The starting design is a nanobody that lies against a largely helical face of a STAS domain-containing protein from Streptomyces. All structures and outcomes described here come from computation, and none has been measured.

The target sequence is: MLLVTHRSDRAVVIALRGEVDLESVEPLRLALDREARQGGVPVVLDLSAVGFADTAMINVLLRARPGLGDRLRLAAPSALVMRLLRVLSLDEVFTIRAGRAACLDV

The starting design is: EVQLVESGGGLVQPGGSLTLSCAASGFTVSSYSIAWYRQAPGKKRELVAGILILGMTYYMDSVKGRFTISRDNAKNSVYLQMNSLRAEDTAVYYCATRFVDLDDDDPDSVKTLWGQGTLVTVSS

Computed backbone of the complex, before any changes:
Amino acid sequence: MLLVTHRSDRAVVIALRGEVDLESVEPLRLALDREARQGGVPVVLDLSAVGFADTAMINVLLRARPGLGDRLRLAAPSALVMRLLRVLSLDEVFTIRAGRAACLDV
Amino acid sequence: EVQLVESGGGLVQPGGSLTLSCAASGFTVSSYSIAWYRQAPGKKRELVAGILILGMTYYMDSVKGRFTISRDNAKNSVYLQMNSLRAEDTAVYYCATRFVDLDDDDPDSVKTLWGQGTLVTVSS
Repeated sequence: MLLVTHRSDRAVVIALRGEVDLESVEPLRLALDREARQGGVPVVLDLSAVGFADTAMINVLLRARPGLGDRLRLAAPSALVMRLLRVLSLDEVFTIRAGRAACLDV
Repeated sequence: EVQLVESGGGLVQPGGSLTLSCAASGFTVSSYSIAWYRQAPGKKRELVAGILILGMTYYMDSVKGRFTISRDNAKNSVYLQMNSLRAEDTAVYYCATRFVDLDDDDPDSVKTLWGQGTLVTVSS
């Protein structure tokens, strides 16, 4: 799994590529934890290049909610990731938008 | 036959407490994510709280800190402990689980099994 962070004065964009599972999720956990401590701007998690995710990613996102609140936004989850979120009733818990720009228009 | 049956609703004064139960039959409750929803008169049904297969819980902001969801695998049941109740908590409460309809590859193929609902009225 590849994680890239792009910082600006308007947002932090965390872009993921590949598969997010128990073996690969730790960099995501650390990145979200860091942004919870930094404060201020939206944190956009770009899932457009994520081909697979399981409950390991979900647990990291849920644990990040207390620190990030409404700053955390999910961009462009695949149909598979979206189905995972819906089966767990989490599509109503997180802010989910079709792309990075839509995440900033919340 | 698979079912979810809610119980424990009733009339309670503001600031009071109430425990709702959601009993599952025909399937093992710990094998699914279970969520509580509510519907107040004239409003759409809204998510309240949920519990995942491995036991992680989540709450919507309107109830966080006042409501607690838990699961008892021996009784095949999920509970919603509601404290510090307010008039705006008045609603029919439903427990629900979701599953994938294998006949359809559409991302919207997820289906919901609902209970019948139990009424909670918060009033002096």

Residues are numbered sequentially along each chain, without an antibody scheme. In the binder's CDR2, L52, M56 and Y58 gather around target L62, with Y58 also reaching L90 and V93. Binder S33 in CDR1 rests on target L88, and framework Y37 hydrogen-bonds to target S89. In CDR3, R98 forms salt bridges with target D91 and E92, while D108 pairs with target R86.

Trial 1 combines S33V, R98D and P107W, and in silico the affinity falls far below that of the starting design. No reliable pose emerges. Aspartate at binder position 98 would face target D91 and E92 with a like charge, a plausible source of repulsion, although the other changes may contribute.

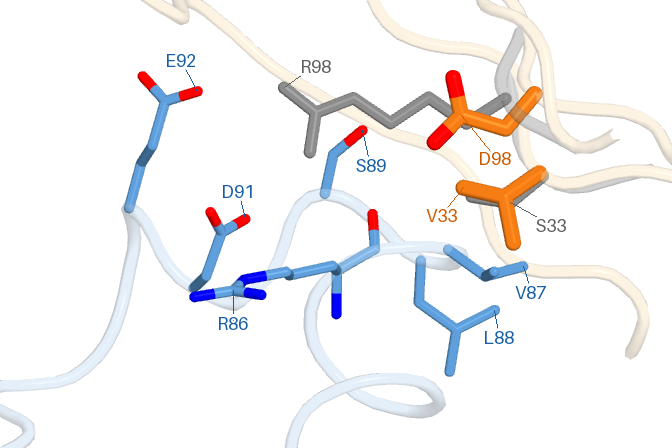
R98D and S33V are laid onto the earlier pose near target L88, D91 and E92, with old side chains gray, new ones orange and target residues blue. Here and below, any dashes link polar atoms that lie close in one sampled model; the discussion ignores those that don't recur across predictions.

The likely effect of S33L, Y58K and D108E in trial 2 is that predicted binding gets much weaker. The variant cannot be placed with confidence. Binder Y58 had covered target L62, L90 and V93, and a flexible, charged lysine is probably a poor substitute on that nonpolar patch.

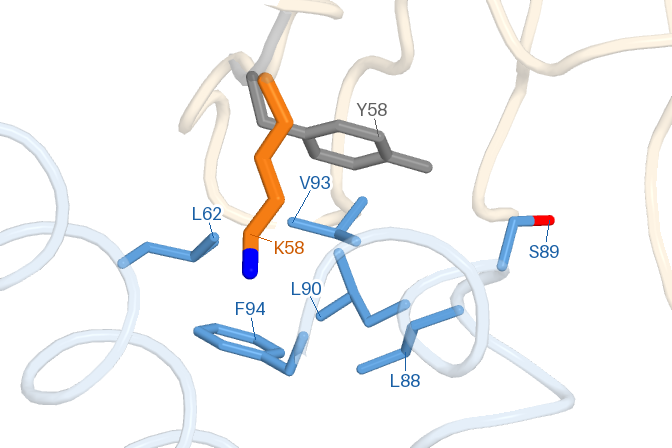
Y58K is superimposed on the earlier pose beside target L62, L90 and V93.

As for L52V and Y58F in trial 3, the nanobody ends up with better predicted binding. The smaller V52 keeps target L62 and exchanges L88 for L90, while binder I53 takes up contact with L88. F58 stays on target L90 and V93, giving up L62 and the hydrogen bond to the L88 backbone. The tyrosine hydroxyl thus appears dispensable, though neither change can be credited alone. This variant becomes the working design.

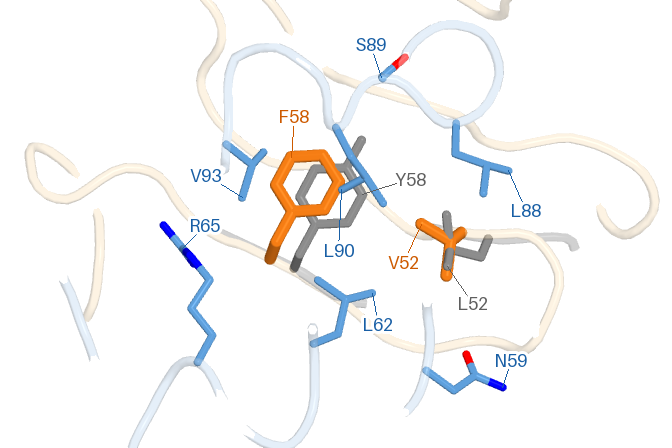
Y58F and L52V appear with target L62, L88, L90 and V93.

Predicted affinity after D104N, in trial 4, is essentially unchanged. Neither aspartate nor asparagine at this CDR3 position makes lasting contact with the target, which presumably explains why removing the charge matters little. The change is not kept.

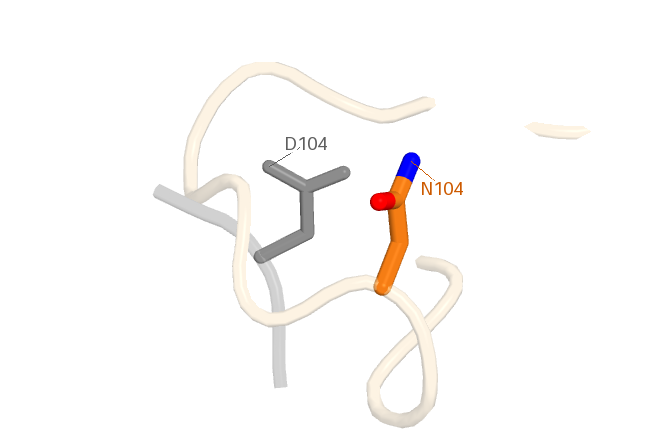
D104N is shown with the old binder laid onto the new pose and no target residue near enough to draw.

For the F58M, R98K and D104W variant of trial 5, the interface is predicted to bind far worse. Its pose is uncertain. Methionine removes the ring that lay on target L90 and V93, and lysine keeps the charge at binder position 98 but alters its reach and hydrogen bonding. These effects cannot be separated from that of the new tryptophan.

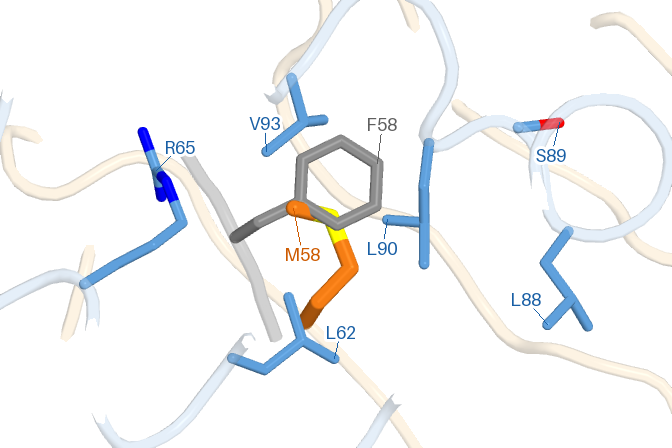
F58M is seen near target L62, L90 and V93.

Trial 6 brings F58W, Y59N and R98G, and computed affinity declines sharply relative to the working design. No dependable pose results. Glycine cannot replace the salt bridge from binder R98 to target D91, and tryptophan may be too bulky for the site of F58. Binder Y59 had only grazed target R65.

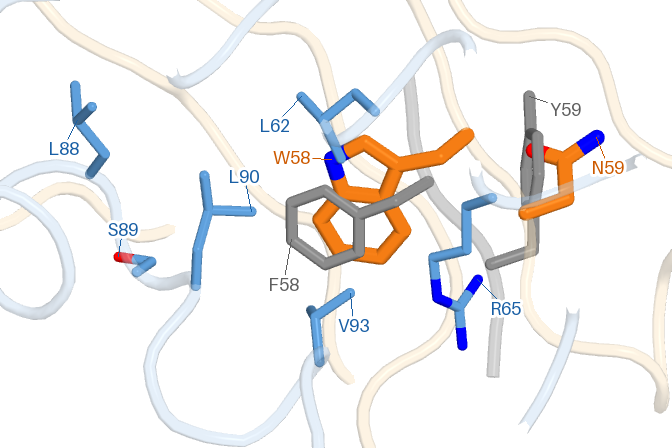
F58W and Y59N are drawn with target L62, R65, L90 and V93.

In trial 7, S33N, S109K and V110P are expected to make binding much weaker. There is no trustworthy pose to explain why. Binder V110 had leaned on target R86, whereas S109 had no regular partner. Proline might distort CDR3, or the polar N33 might sit badly beside target L88.

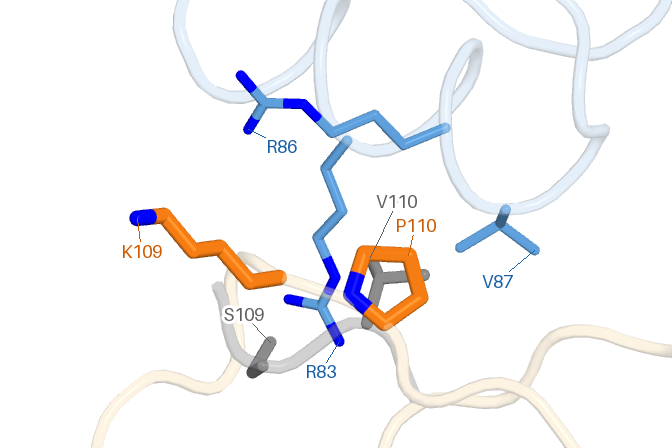
V110P and S109K are shown near target R83, R86 and V87.

With R98L and S109Q in trial 8, the nanobody ends up with far poorer predicted binding. Its placement is again unresolved. Since binder S109 had no stable contact, suspicion falls on R98L: leucine can offer nonpolar surface to target V87, but its side chain can neither pair with D91 nor hydrogen-bond to the R86 backbone.

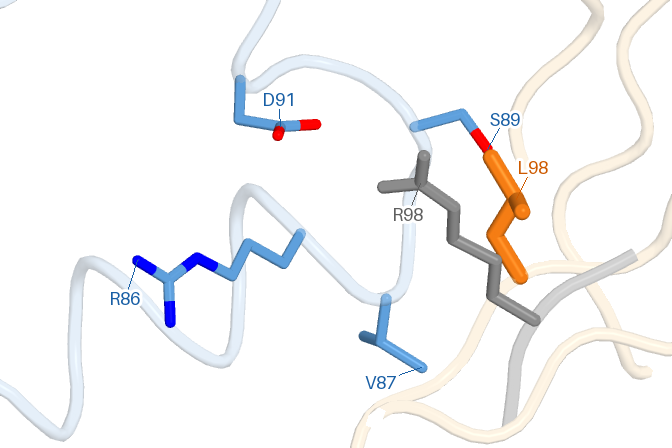
R98L is overlaid on the earlier pose among target R86, V87, S89 and D91.

Modelled affinity after L54I, F58L and P107S, in trial 9, is greatly reduced. No convincing pose is found, even with binder R98 intact. Binder L54 and P107 had little or no contact, so the likeliest cause is that leucine covers target L90 and V93 less well than the broad ring of F58.

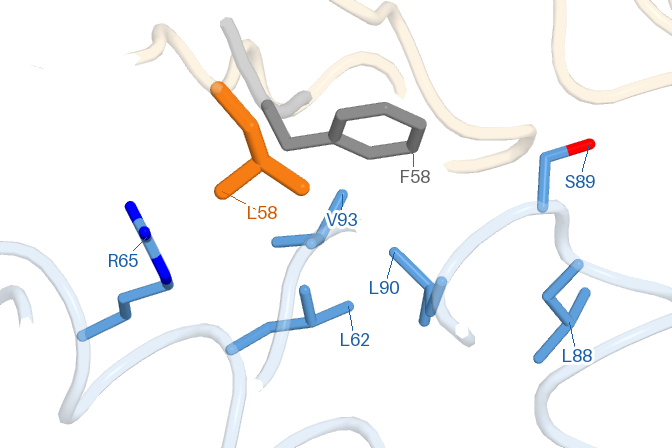
F58L appears beside target L62, L90 and V93.

For the I53V, R98N and V110I variant of trial 10, the modelled interface binds worse. N98 still hydrogen-bonds to the target R86 backbone and touches V87, and it adds a hydrogen bond to S89, but the salt bridge to D91 is gone. Binder V53 only brushes target L88, while I110 meets V87 as well as R86. The added contacts apparently do not make up for the lost charge and looser packing.

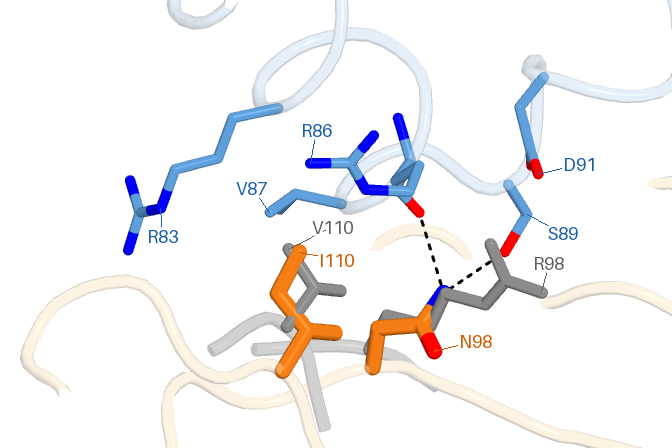
R98N and V110I are drawn with target R86, V87, S89 and D91.

Trial 11 joins F58I, R98M and D104V, and affinity in silico drops steeply. The complex has no well-defined arrangement. The binder loses both the ring over target L90 and V93 and the charge facing D91, and either loss could account for the result.

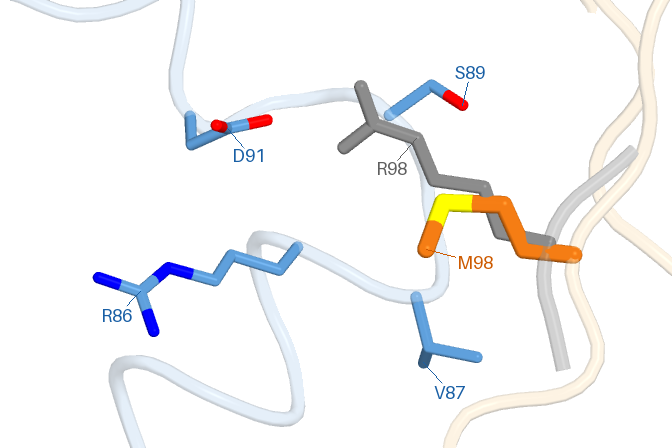
R98M is placed on the earlier pose near target R86, V87, S89 and D91.

The predicted effect of I53P alone, in trial 12, is that binding gets stronger. Proline rests on target L88 just as isoleucine did, so the contacts do not explain the gain. Its ring restricts the backbone and may hold CDR2 in a suitable shape. P53 joins the working design.

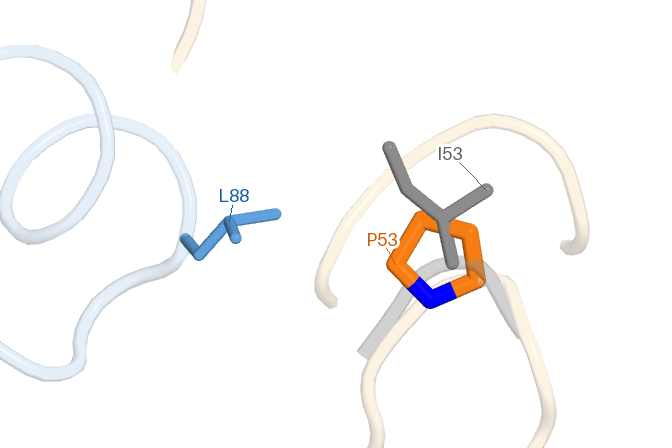
I53P is shown next to target L88.

As for M56T, R98S and P107I in trial 13, the nanobody is predicted to bind far worse. T56 hydrogen-bonds to target N59 and keeps L62, but no longer reaches R63, and I107 finds no lasting partner. S98 retains only target V87, losing S89, the hydrogen bond to the R86 backbone and the salt bridge with D91. This fits the poor showing of the other variants without a positive charge here, though the accompanying changes may share the blame.

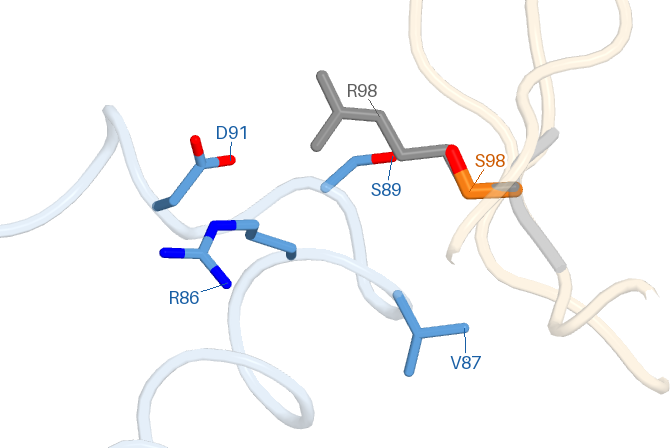
R98S appears with target R86, V87, S89 and D91.

Computed affinity after S33L, Y59I and F99Y, in trial 14, is improved. L33 gives up serine's hydrogen bond to the target L88 backbone but lies against both L88 and S89. Binder I59 preserves a main-chain hydrogen bond to target R65, and Y99 skims target V87 as phenylalanine did. Elsewhere, binder Y37 gains hydrogen bonds to target S89 and E92 and presses against E92. The contacts suggest a closer fit around S89, without isolating any one change, and S33L now seems an unlikely sole cause of the decline in trial 2. All three changes enter the working design.

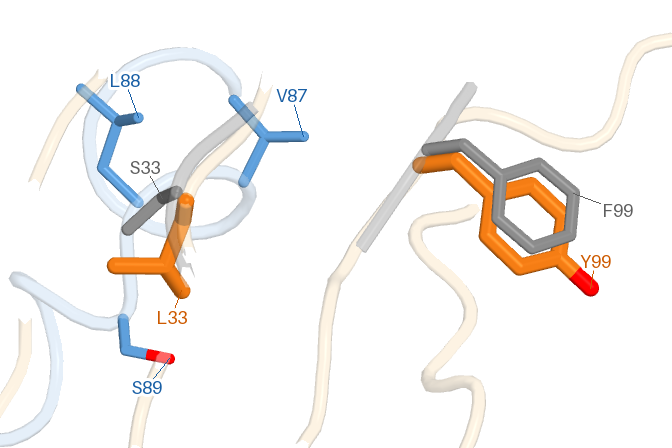
S33L and F99Y are drawn beside target V87, L88 and S89.

For the P53S and D108E variant of trial 15, the interface is expected to bind worse. Serine loses the light touch that proline had on target L88, along with its backbone restraint. Binder D108, paired with target R83 in the working design, gives way to a glutamate that only grazes A79, R83 and R86. The charge is the same, but the longer side chain may position it less well. Either change could be responsible, and neither is kept.

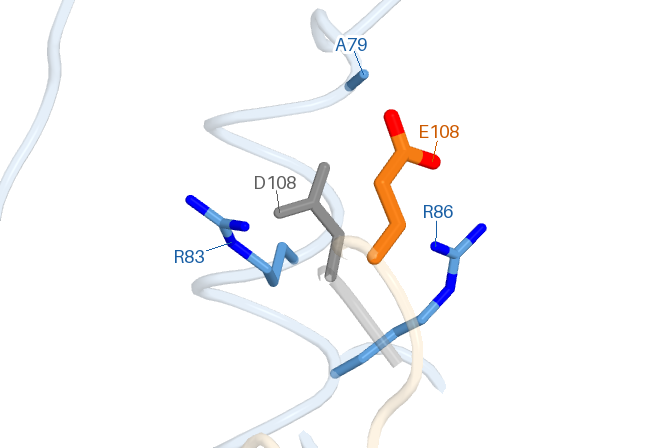
D108E is shown near target A79, R83 and R86.

Trial 16 combines L54G, M56A and R98K, and in silico the affinity improves over the working design. Binder L54 had scarcely met target T55 and N59, whereas G54 makes a backbone hydrogen bond to target R63. A56 keeps methionine's contacts with target N59, L62 and R63 and adds a backbone hydrogen bond to N59. Binder P53 also bonds to N59 through its backbone and settles on target T55. The smaller side chains probably let the CDR2 main chain approach the helix.

Binder K98 keeps target V87, the hydrogen bond to S89 and the salt bridge that arginine makes with E92 in the working design, but lets go of D91 and the R86 backbone. Binder Y37 loses its packing against E92. Lysine is therefore tolerated in this setting, though it may not be the source of the gain. All three changes are carried forward.

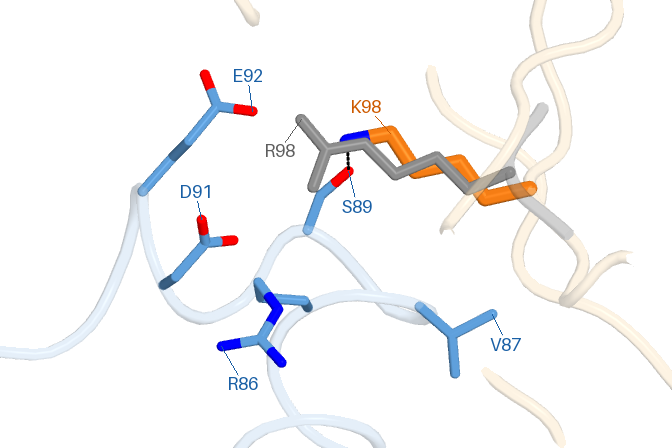
R98K is seen among target R86, V87, S89, D91 and E92.

The trial 16 variant is the best design overall, with a confidently modelled interface and far better predicted binding than the start. It carries S33L, L52V, I53P, L54G, M56A, Y58F, Y59I, R98K and F99Y.

The final design is: EVQLVESGGGLVQPGGSLTLSCAASGFTVSSYLIAWYRQAPGKKRELVAGIVPGGATFIMDSVKGRFTISRDNAKNSVYLQMNSLRAEDTAVYYCATKYVDLDDDDPDSVKTLWGQGTLVTVSS

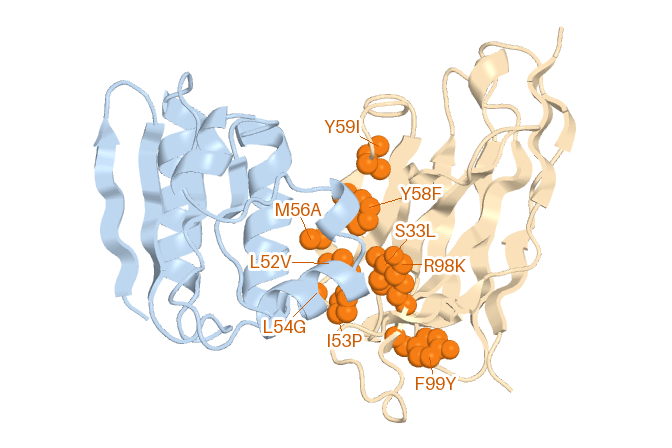
The final complex is shown with the target pale blue, the binder pale orange and the side chains that differ from the start as orange spheres.

Against this target, the predictions favor nonpolar cover for L62, L88, L90 and V93, supplied by binder L33, V52 and F58. Position 58 appears to need a ring the size of phenylalanine or tyrosine: every variant with an aliphatic, charged or larger residue there fares far worse, although each carries other changes too. Binder position 98 is best served by a long, positive side chain, arginine or lysine, facing target D91 and E92, and neutral or acidic residues there are best avoided. Nearby, binder Y37 supplies hydrogen bonds to target S89 and E92.

In CDR2, the predictions favor proline at 53, the only change shown to help on its own, and small residues at 54 and 56 that seem to let the backbone reach target N59 and R63. In CDR3, they favor keeping the short acidic D108 near target R83 and R86, and the nonpolar V110 against R86 and V87. Binder position 104 makes no lasting contact, and removing its charge brings no predicted benefit.